The starting design was a 71-residue minibinder set against a winged helix-turn-helix transcriptional regulator from a Clostridiales bacterium.

Target: MSDRKNKYGTNVLDKNEHIPQRQEGNAEPKMTPIRMINEVSRLFWEVAHERYPNDMMQNSYRLILIQLAIREGRSQLELAQSTHLKPPTISVTLQKMEADGLVVRYIDRDDMRTTRVYLTEKGRDFNRRVQSVIKAVDEIATSGMTEEETETLYKILSKIRQNLTEAKSQ

Starting design: MSDVKLSPEAKAGVEWAKKSAKQYRKNNPNASEDLIRSVINAMLRHELKDFGKTKEEIDELTEELFEQVMA

This is the structural model for those sequences.
């Protein structure tokens, strides 16, 4: 598979305008499993936002809060690794979360090069509220599904996750 | 101090938490009292994590340090 896309980061398909577009004036891109997953995810968070319209419900906050709820006292580096956020994003996000009173950064007495991150009580309360909303919306989203359907869905999504994970290793 | 028993190593950790909380208050003059308590509590959870303290003991120490930090 000779890759010709990279001279400018696009596929080598000619750029001509004729690759199937605009059929019947209302054509939509073909729905693929990945597009459906993205649409479901967008709808999930729209429903969650309706139930808890809070600007602090942004993705980077949620990712950090859940990691700290699992194990507080992580360094910024450990948080970047577990959330898959880039280090500059973690740094900016933690600064904002500290200004919002959700976290505190604390210099490790035994390793003064390390800054540990802890939840405040407000941070724990906020995370509990966020997780409650997520649980409620998850129950809405899976309403009417049998256990067998849920298990099958999990298996299918796990296979997709594994394929993508393996592709990143290469 | 409260009735919570502290080894010399634990006392050193409590003093570090107190120093750190005073600095936090200085750097955050608009922080509410509830936020300051939360900050102290987090620092004490860190410093005392290996000393077998209960949540109630940590909460008691938090109030004692809060009074010292706010004094």
């Amino acid at each position: 598979m000779s890759d010709r896309k990279n001279k400018y980061g696009t596929n080598v398909l000619d750029k001509n305008e004729h690759i199937p577009q605009r059929q019947e004036g209302n054509a939509e891109p073909k729905m693929t499993p990945i597009r459906m997953i993205n649409e479901v995810s967008r709808l999930f968070w729209e429903v969650a936002h309706e139930r808890y319209p809070n600007d602090m419900m942004q993705n980077s906050y949620r990712l950090i809060l859940i990691q700290l709820a699992i194990r507080e006292g992580r360094s910024q580096l450990e948080l970047a690794q577990s959330t898959h956020l880039k280090p500059p994003t973690i740094s900016v996000t933690l600064q904002k979360m500290e200004a919002d009173g959700l976290v505190v950064r604390y210099i490790d007495r035994d390793d003064m090069r390390t800054t540990r991150v802890y939840l405040t009580e407000k941070g724990r309360d906020f995370n509990r509220r966020v997780q409650s909303v997520i649980k409620a919306v998850d129950e809405i989203a899976t309403s009417g599904m049998t256990e067998e359907e849920t298990e099958t869905l999990y298996k299918i999504l796990s296979k997709i996750r594994q394929n993508l994970t393996e592709a990143k290793s290469q | 101090m409260s009735d919570v028993k502290l080894s010399p190593e634990a006392k050193a950790g409590v003093e570090w938490a107190k120093k750190s909380a005073k600095q936090y208050r200085k750097n955050n003059p608009n922080a509410s009292e509830d936020l300051i308590r939360s900050v102290i509590n987090a620092m004490l959870r860190h410093e005392l994590k290996d000393f077998g303290k209960t949540k109630e003991e940590i909460d008691e120490l938090t109030e004692e340090l809060f009074e010292q930090v706010m004094a």

Two binder helices lay against the target's strands and neighboring loops. From helix 1, W16 and S20 rested on target Y106, and Y24 on target V104. From helix 2, L35, S38, V39, A42, M43 and H46 covered target V104, Y106, Y118 and T120, while R45 and E47 formed salt bridges with target E72 and R109, respectively. All structures and binding outcomes described here were computed, not measured.

For A42→M, predicted binding was lower than for the starting design. The helix 2 alanine had sat against target Y118, and methionine reached V104 as well. However, binder R45 lost its hydrogen bond to the target backbone at L119, and binder S38 left target T120. The larger side chain may have displaced its neighbors.

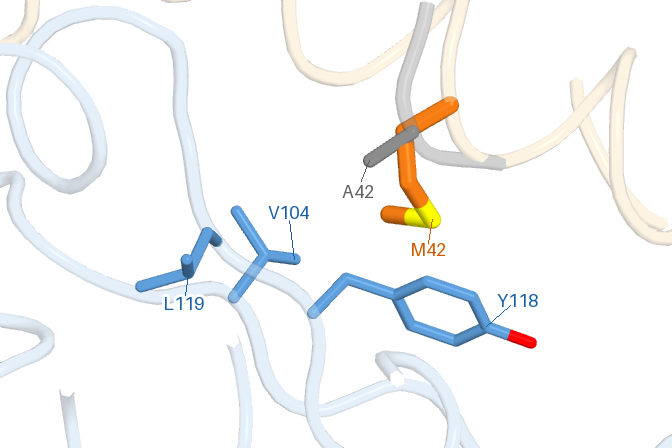
A42→M beside target V104, Y118 and L119, with the old side chain in gray, the new one in orange and target residues in blue. Dashes in these pictures mark polar contacts in a single prediction; the text counts only contacts that most of the models share.

E47→D gave an impaired binder in the prediction. Aspartate kept the packing and hydrogen bond with target Y106 but lost the salt bridge to R109. Being one carbon shorter than glutamate, it probably could not serve both partners.

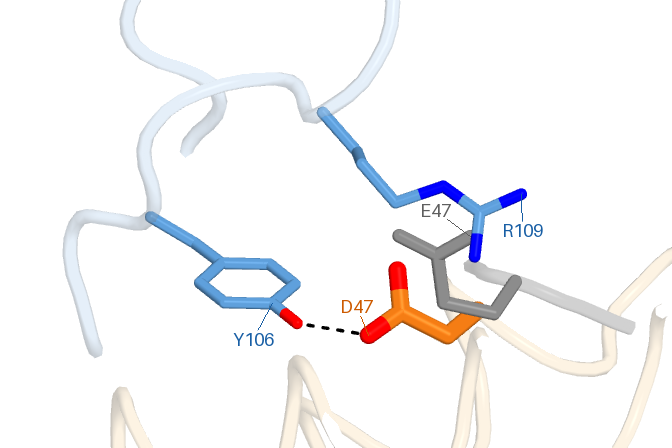
E47→D with target Y106 and R109.

The design with E9→K and V39→R was predicted to bind about as tightly as the running best, and neither substitution was kept. Binder position 9 only grazed target R109 with either residue. R39 preserved valine's contact with target V104 and added a salt bridge to E98 and a hydrogen bond to the R105 backbone. Losses along binder helix 1, at W16, S20 and Y24, may have offset these gains.

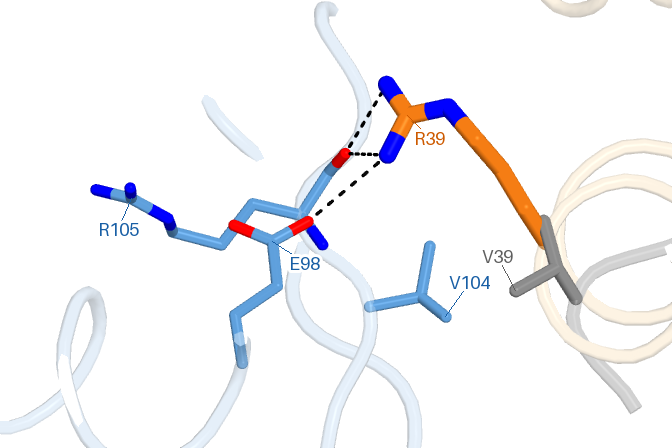
V39→R with target E98, V104 and R105.

Following N41→K and E47→R, predicted affinity fell sharply, and the binder could not be placed reliably on the target. N41 had lain at the fringe of target R124, and E47 had paired with target R109. Both substitutions put positive charge near an arginine, so repulsion was plausible, but their effects could not be separated.

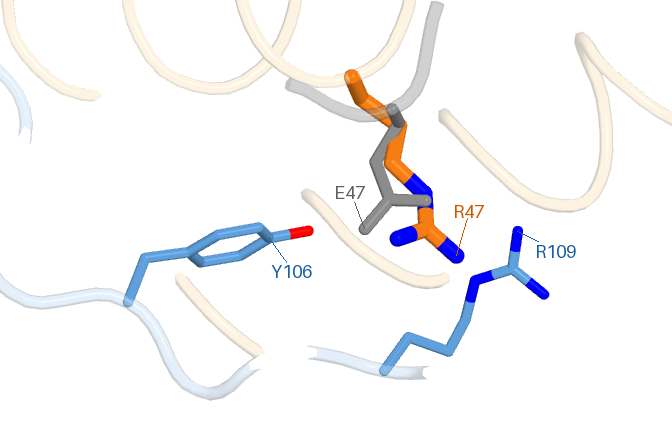
E47→R, laid onto the earlier design's pose, with target Y106 and R109.

W16→Y was computed to be favorable and became the running best. Tyrosine retained tryptophan's packing on target Y106 and R109 and its hydrogen bond to the I107 backbone. It gave up the contact with M112 and the hydrogen bond to Y106. The smaller ring may have fitted more easily, although the contacts alone did not explain the gain.

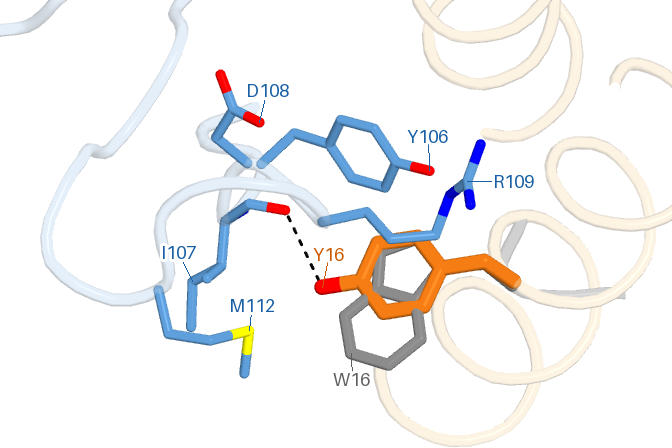
W16→Y with target Y106, I107, R109 and M112.

Together, Y24→F and R45→E greatly weakened predicted binding. The ring at binder position 24 shifted from target V104 to E98. E45 formed a salt bridge with target R124, relieving a like-charge encounter, but lost arginine's bridge to E72 and its hydrogen bond to the L119 backbone. This exchange may have been costly, though Y24→F could also have contributed.

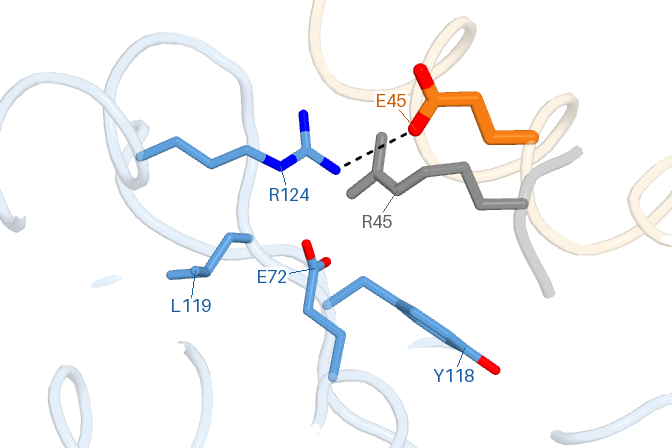
R45→E with target E72, L119 and R124.

For L35→F, predicted binding was higher, and the substitution was carried forward. In the running best, this helix 2 leucine had only brushed target G101 and T120. Phenylalanine packed against both and against V104, suggesting that the broad ring filled a surface that leucine had left partly uncovered. Binder Y24 also gained packing and a hydrogen bond with target E98, and binder A42 reached target V104.

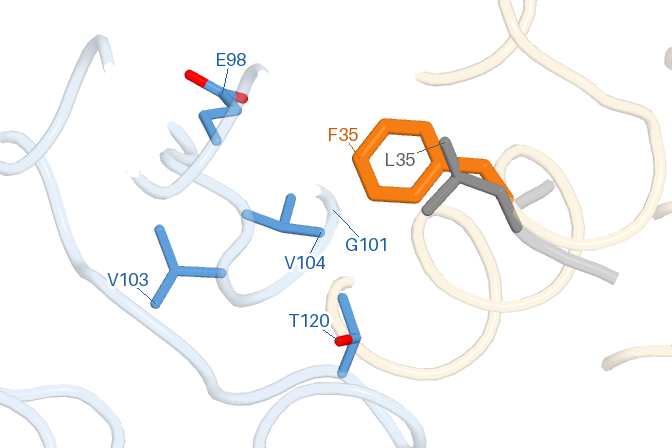
L35→F with target G101, V104 and T120.

R45→K yielded a poorer predicted binder than the running best. Lysine kept the salt bridge to target E72 and the packing on Y118, and it still lay near R124, but the hydrogen bond to the L119 backbone disappeared. Charge alone seemed insufficient here, since arginine's branched guanidinium group could engage the acid and the backbone at once.

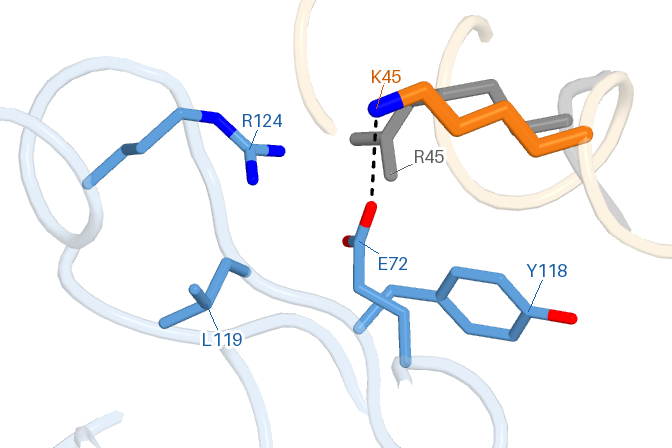
R45→K with target E72, Y118, L119 and R124.

The V39→I design was predicted to bind far less tightly than the running best. Isoleucine lay on target V104 as valine had, but binder Y24 lost its packing and hydrogen bond with target E98. The extra carbon may have disturbed that neighboring contact, although the size of the drop was not fully explained.

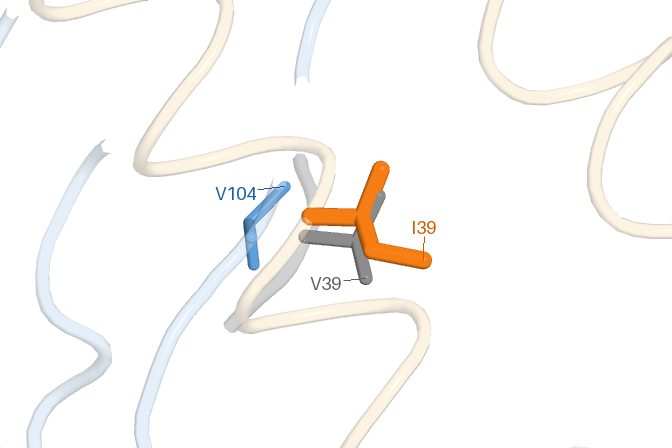
V39→I with target V104.

Following Y16→K, predicted affinity was roughly maintained, and tyrosine stayed in the running best. Lysine abandoned the ring's contacts with target Y106, I107 and R109 and formed salt bridges with D108 and D110. Binder H46 also engaged target D108, while binder E47 lost its bridge to target R109. One set of interactions apparently compensated for the other, so an aromatic ring did not seem essential here.

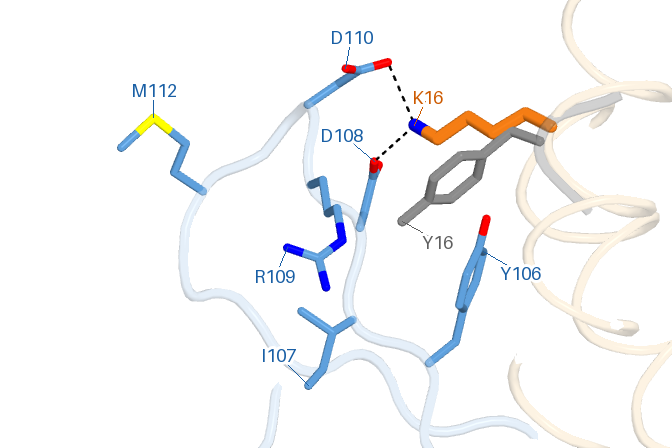
Y16→K with target Y106, D108, R109 and D110.

E47→Q was computed to be strongly unfavorable. Glutamine held a hydrogen bond to target R109 but lost the salt bridge and all contact with Y106. Binder A42 also came away from target V104 and Y118, and binder F35 from target T120. Because glutamine is nearly the same size as glutamate, the result pointed to a need for the negatively charged carboxylate.

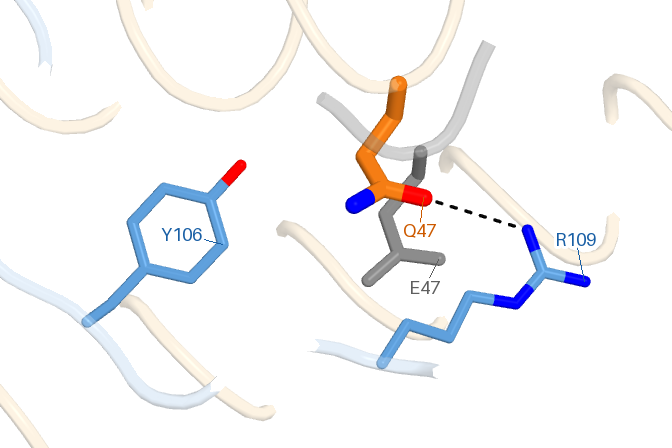
E47→Q with target Y106 and R109.

K49→M weakened predicted binding. This binder loop position made no consistent contact with the target as either lysine or methionine, so the interface offered no explanation.

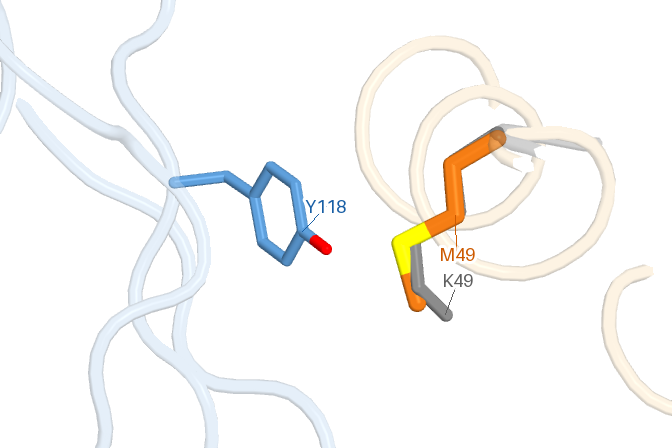
K49→M, shown with target Y118.

For V39→L, predicted binding was lower. Leucine stayed on target V104, but binder Y24 again lost its hold on target E98, and binder S20 left target Y106. Like isoleucine, it added hydrophobic bulk without finding a new partner. Size alone was unlikely to be the explanation, since the earlier design with a flexible arginine here had found polar partners and held level.

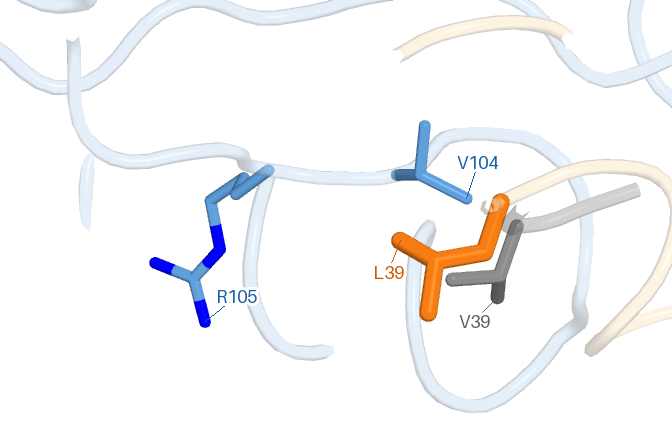
V39→L with target V104 and R105.

S20→V produced a severely impaired binder in the prediction. Both side chains packed on target Y106, and the contacts did not account for the decline. Valine is bulkier, branches close to the backbone and lacks a hydroxyl, any of which might have mattered at this helix 1 position.

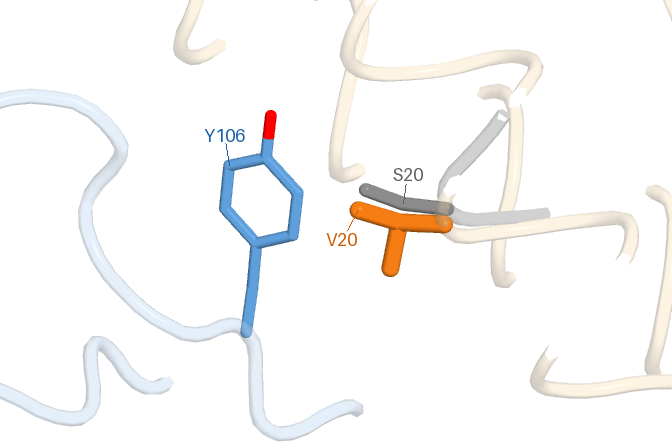
S20→V with target Y106.

The design with S38→A and M43→Y was predicted to bind more tightly and became the running best. A38 kept serine's contact with target T120. Y43 spanned target V104 and Y106, whereas methionine had reached only Y106. Binder F35 gained contact with target E98, although binder Y16 and Y24 lost hydrogen bonds and S20 left target Y106. Wider aromatic coverage of the strand was a plausible benefit, but neither substitution was tested alone.

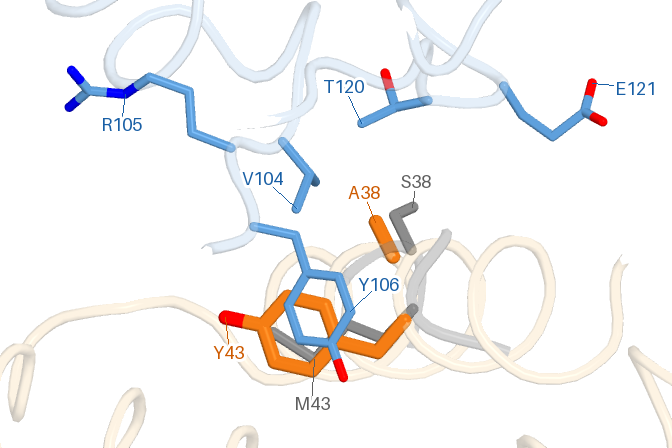
S38→A and M43→Y with target V104, Y106 and T120.

When E47→D was introduced into this running best, predicted affinity decreased. As before, aspartate held target Y106 but lost the salt bridge to R109. The backbone of binder A12 picked up a hydrogen bond to that arginine, apparently without making up the loss.

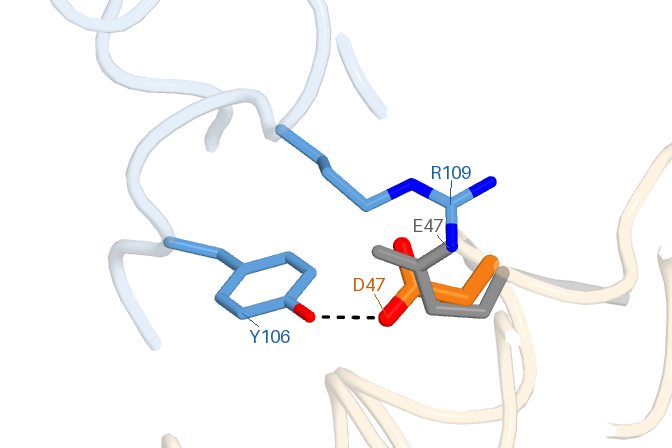
E47→D with target Y106 and R109.

The best design overall carried W16→Y, L35→F, S38→A and M43→Y. It was predicted to bind far better than the starting design, and its interface was modelled with confidence.

Final design: MSDVKLSPEAKAGVEYAKKSAKQYRKNNPNASEDFIRAVINAYLRHELKDFGKTKEEIDELTEELFEQVMA

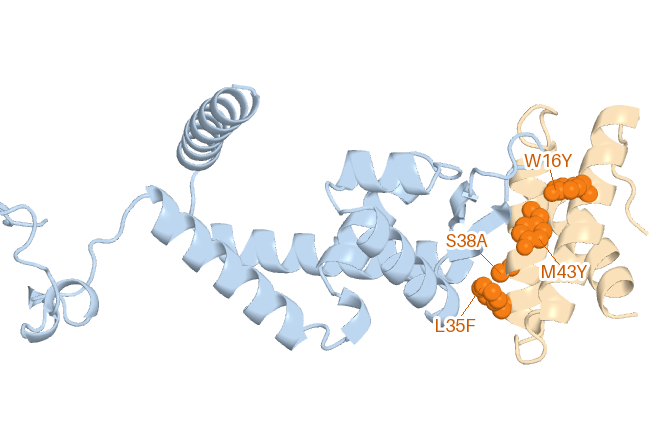
The whole final complex, with the target in pale blue, the binder in pale orange and the side chains that differ from the start as orange spheres.

For this target, the predictions favored a helix that covered the exposed strand residues V104, Y106 and Y118 with a mixture of large and small side chains. Binder F35 supplied a broad ring over target E98, G101 and V104. Binder Y43, adopted together with A38 against target T120, spanned target V104 and Y106, and binder H46 lay across target Y106, R116 and Y118. Between these rings, the compact V39 and A42 were preferred to larger hydrophobic residues. On helix 1, position 16 did better with tyrosine than with tryptophan, and about equally well with a lysine that reached the target's acidic loop residues.

The predictions also favored two precisely matched charged residues on the binder: arginine at 45, for target E72 and the L119 backbone, and glutamate at 47, for target Y106 and R109. They argued against shortening or neutralizing E47, replacing R45 even with lysine, adding aliphatic bulk at 20, 39 or 42, and placing methionine at 49. The designs that reversed the charge at 45 or 47, each alongside a second substitution, were also predicted to bind much more weakly.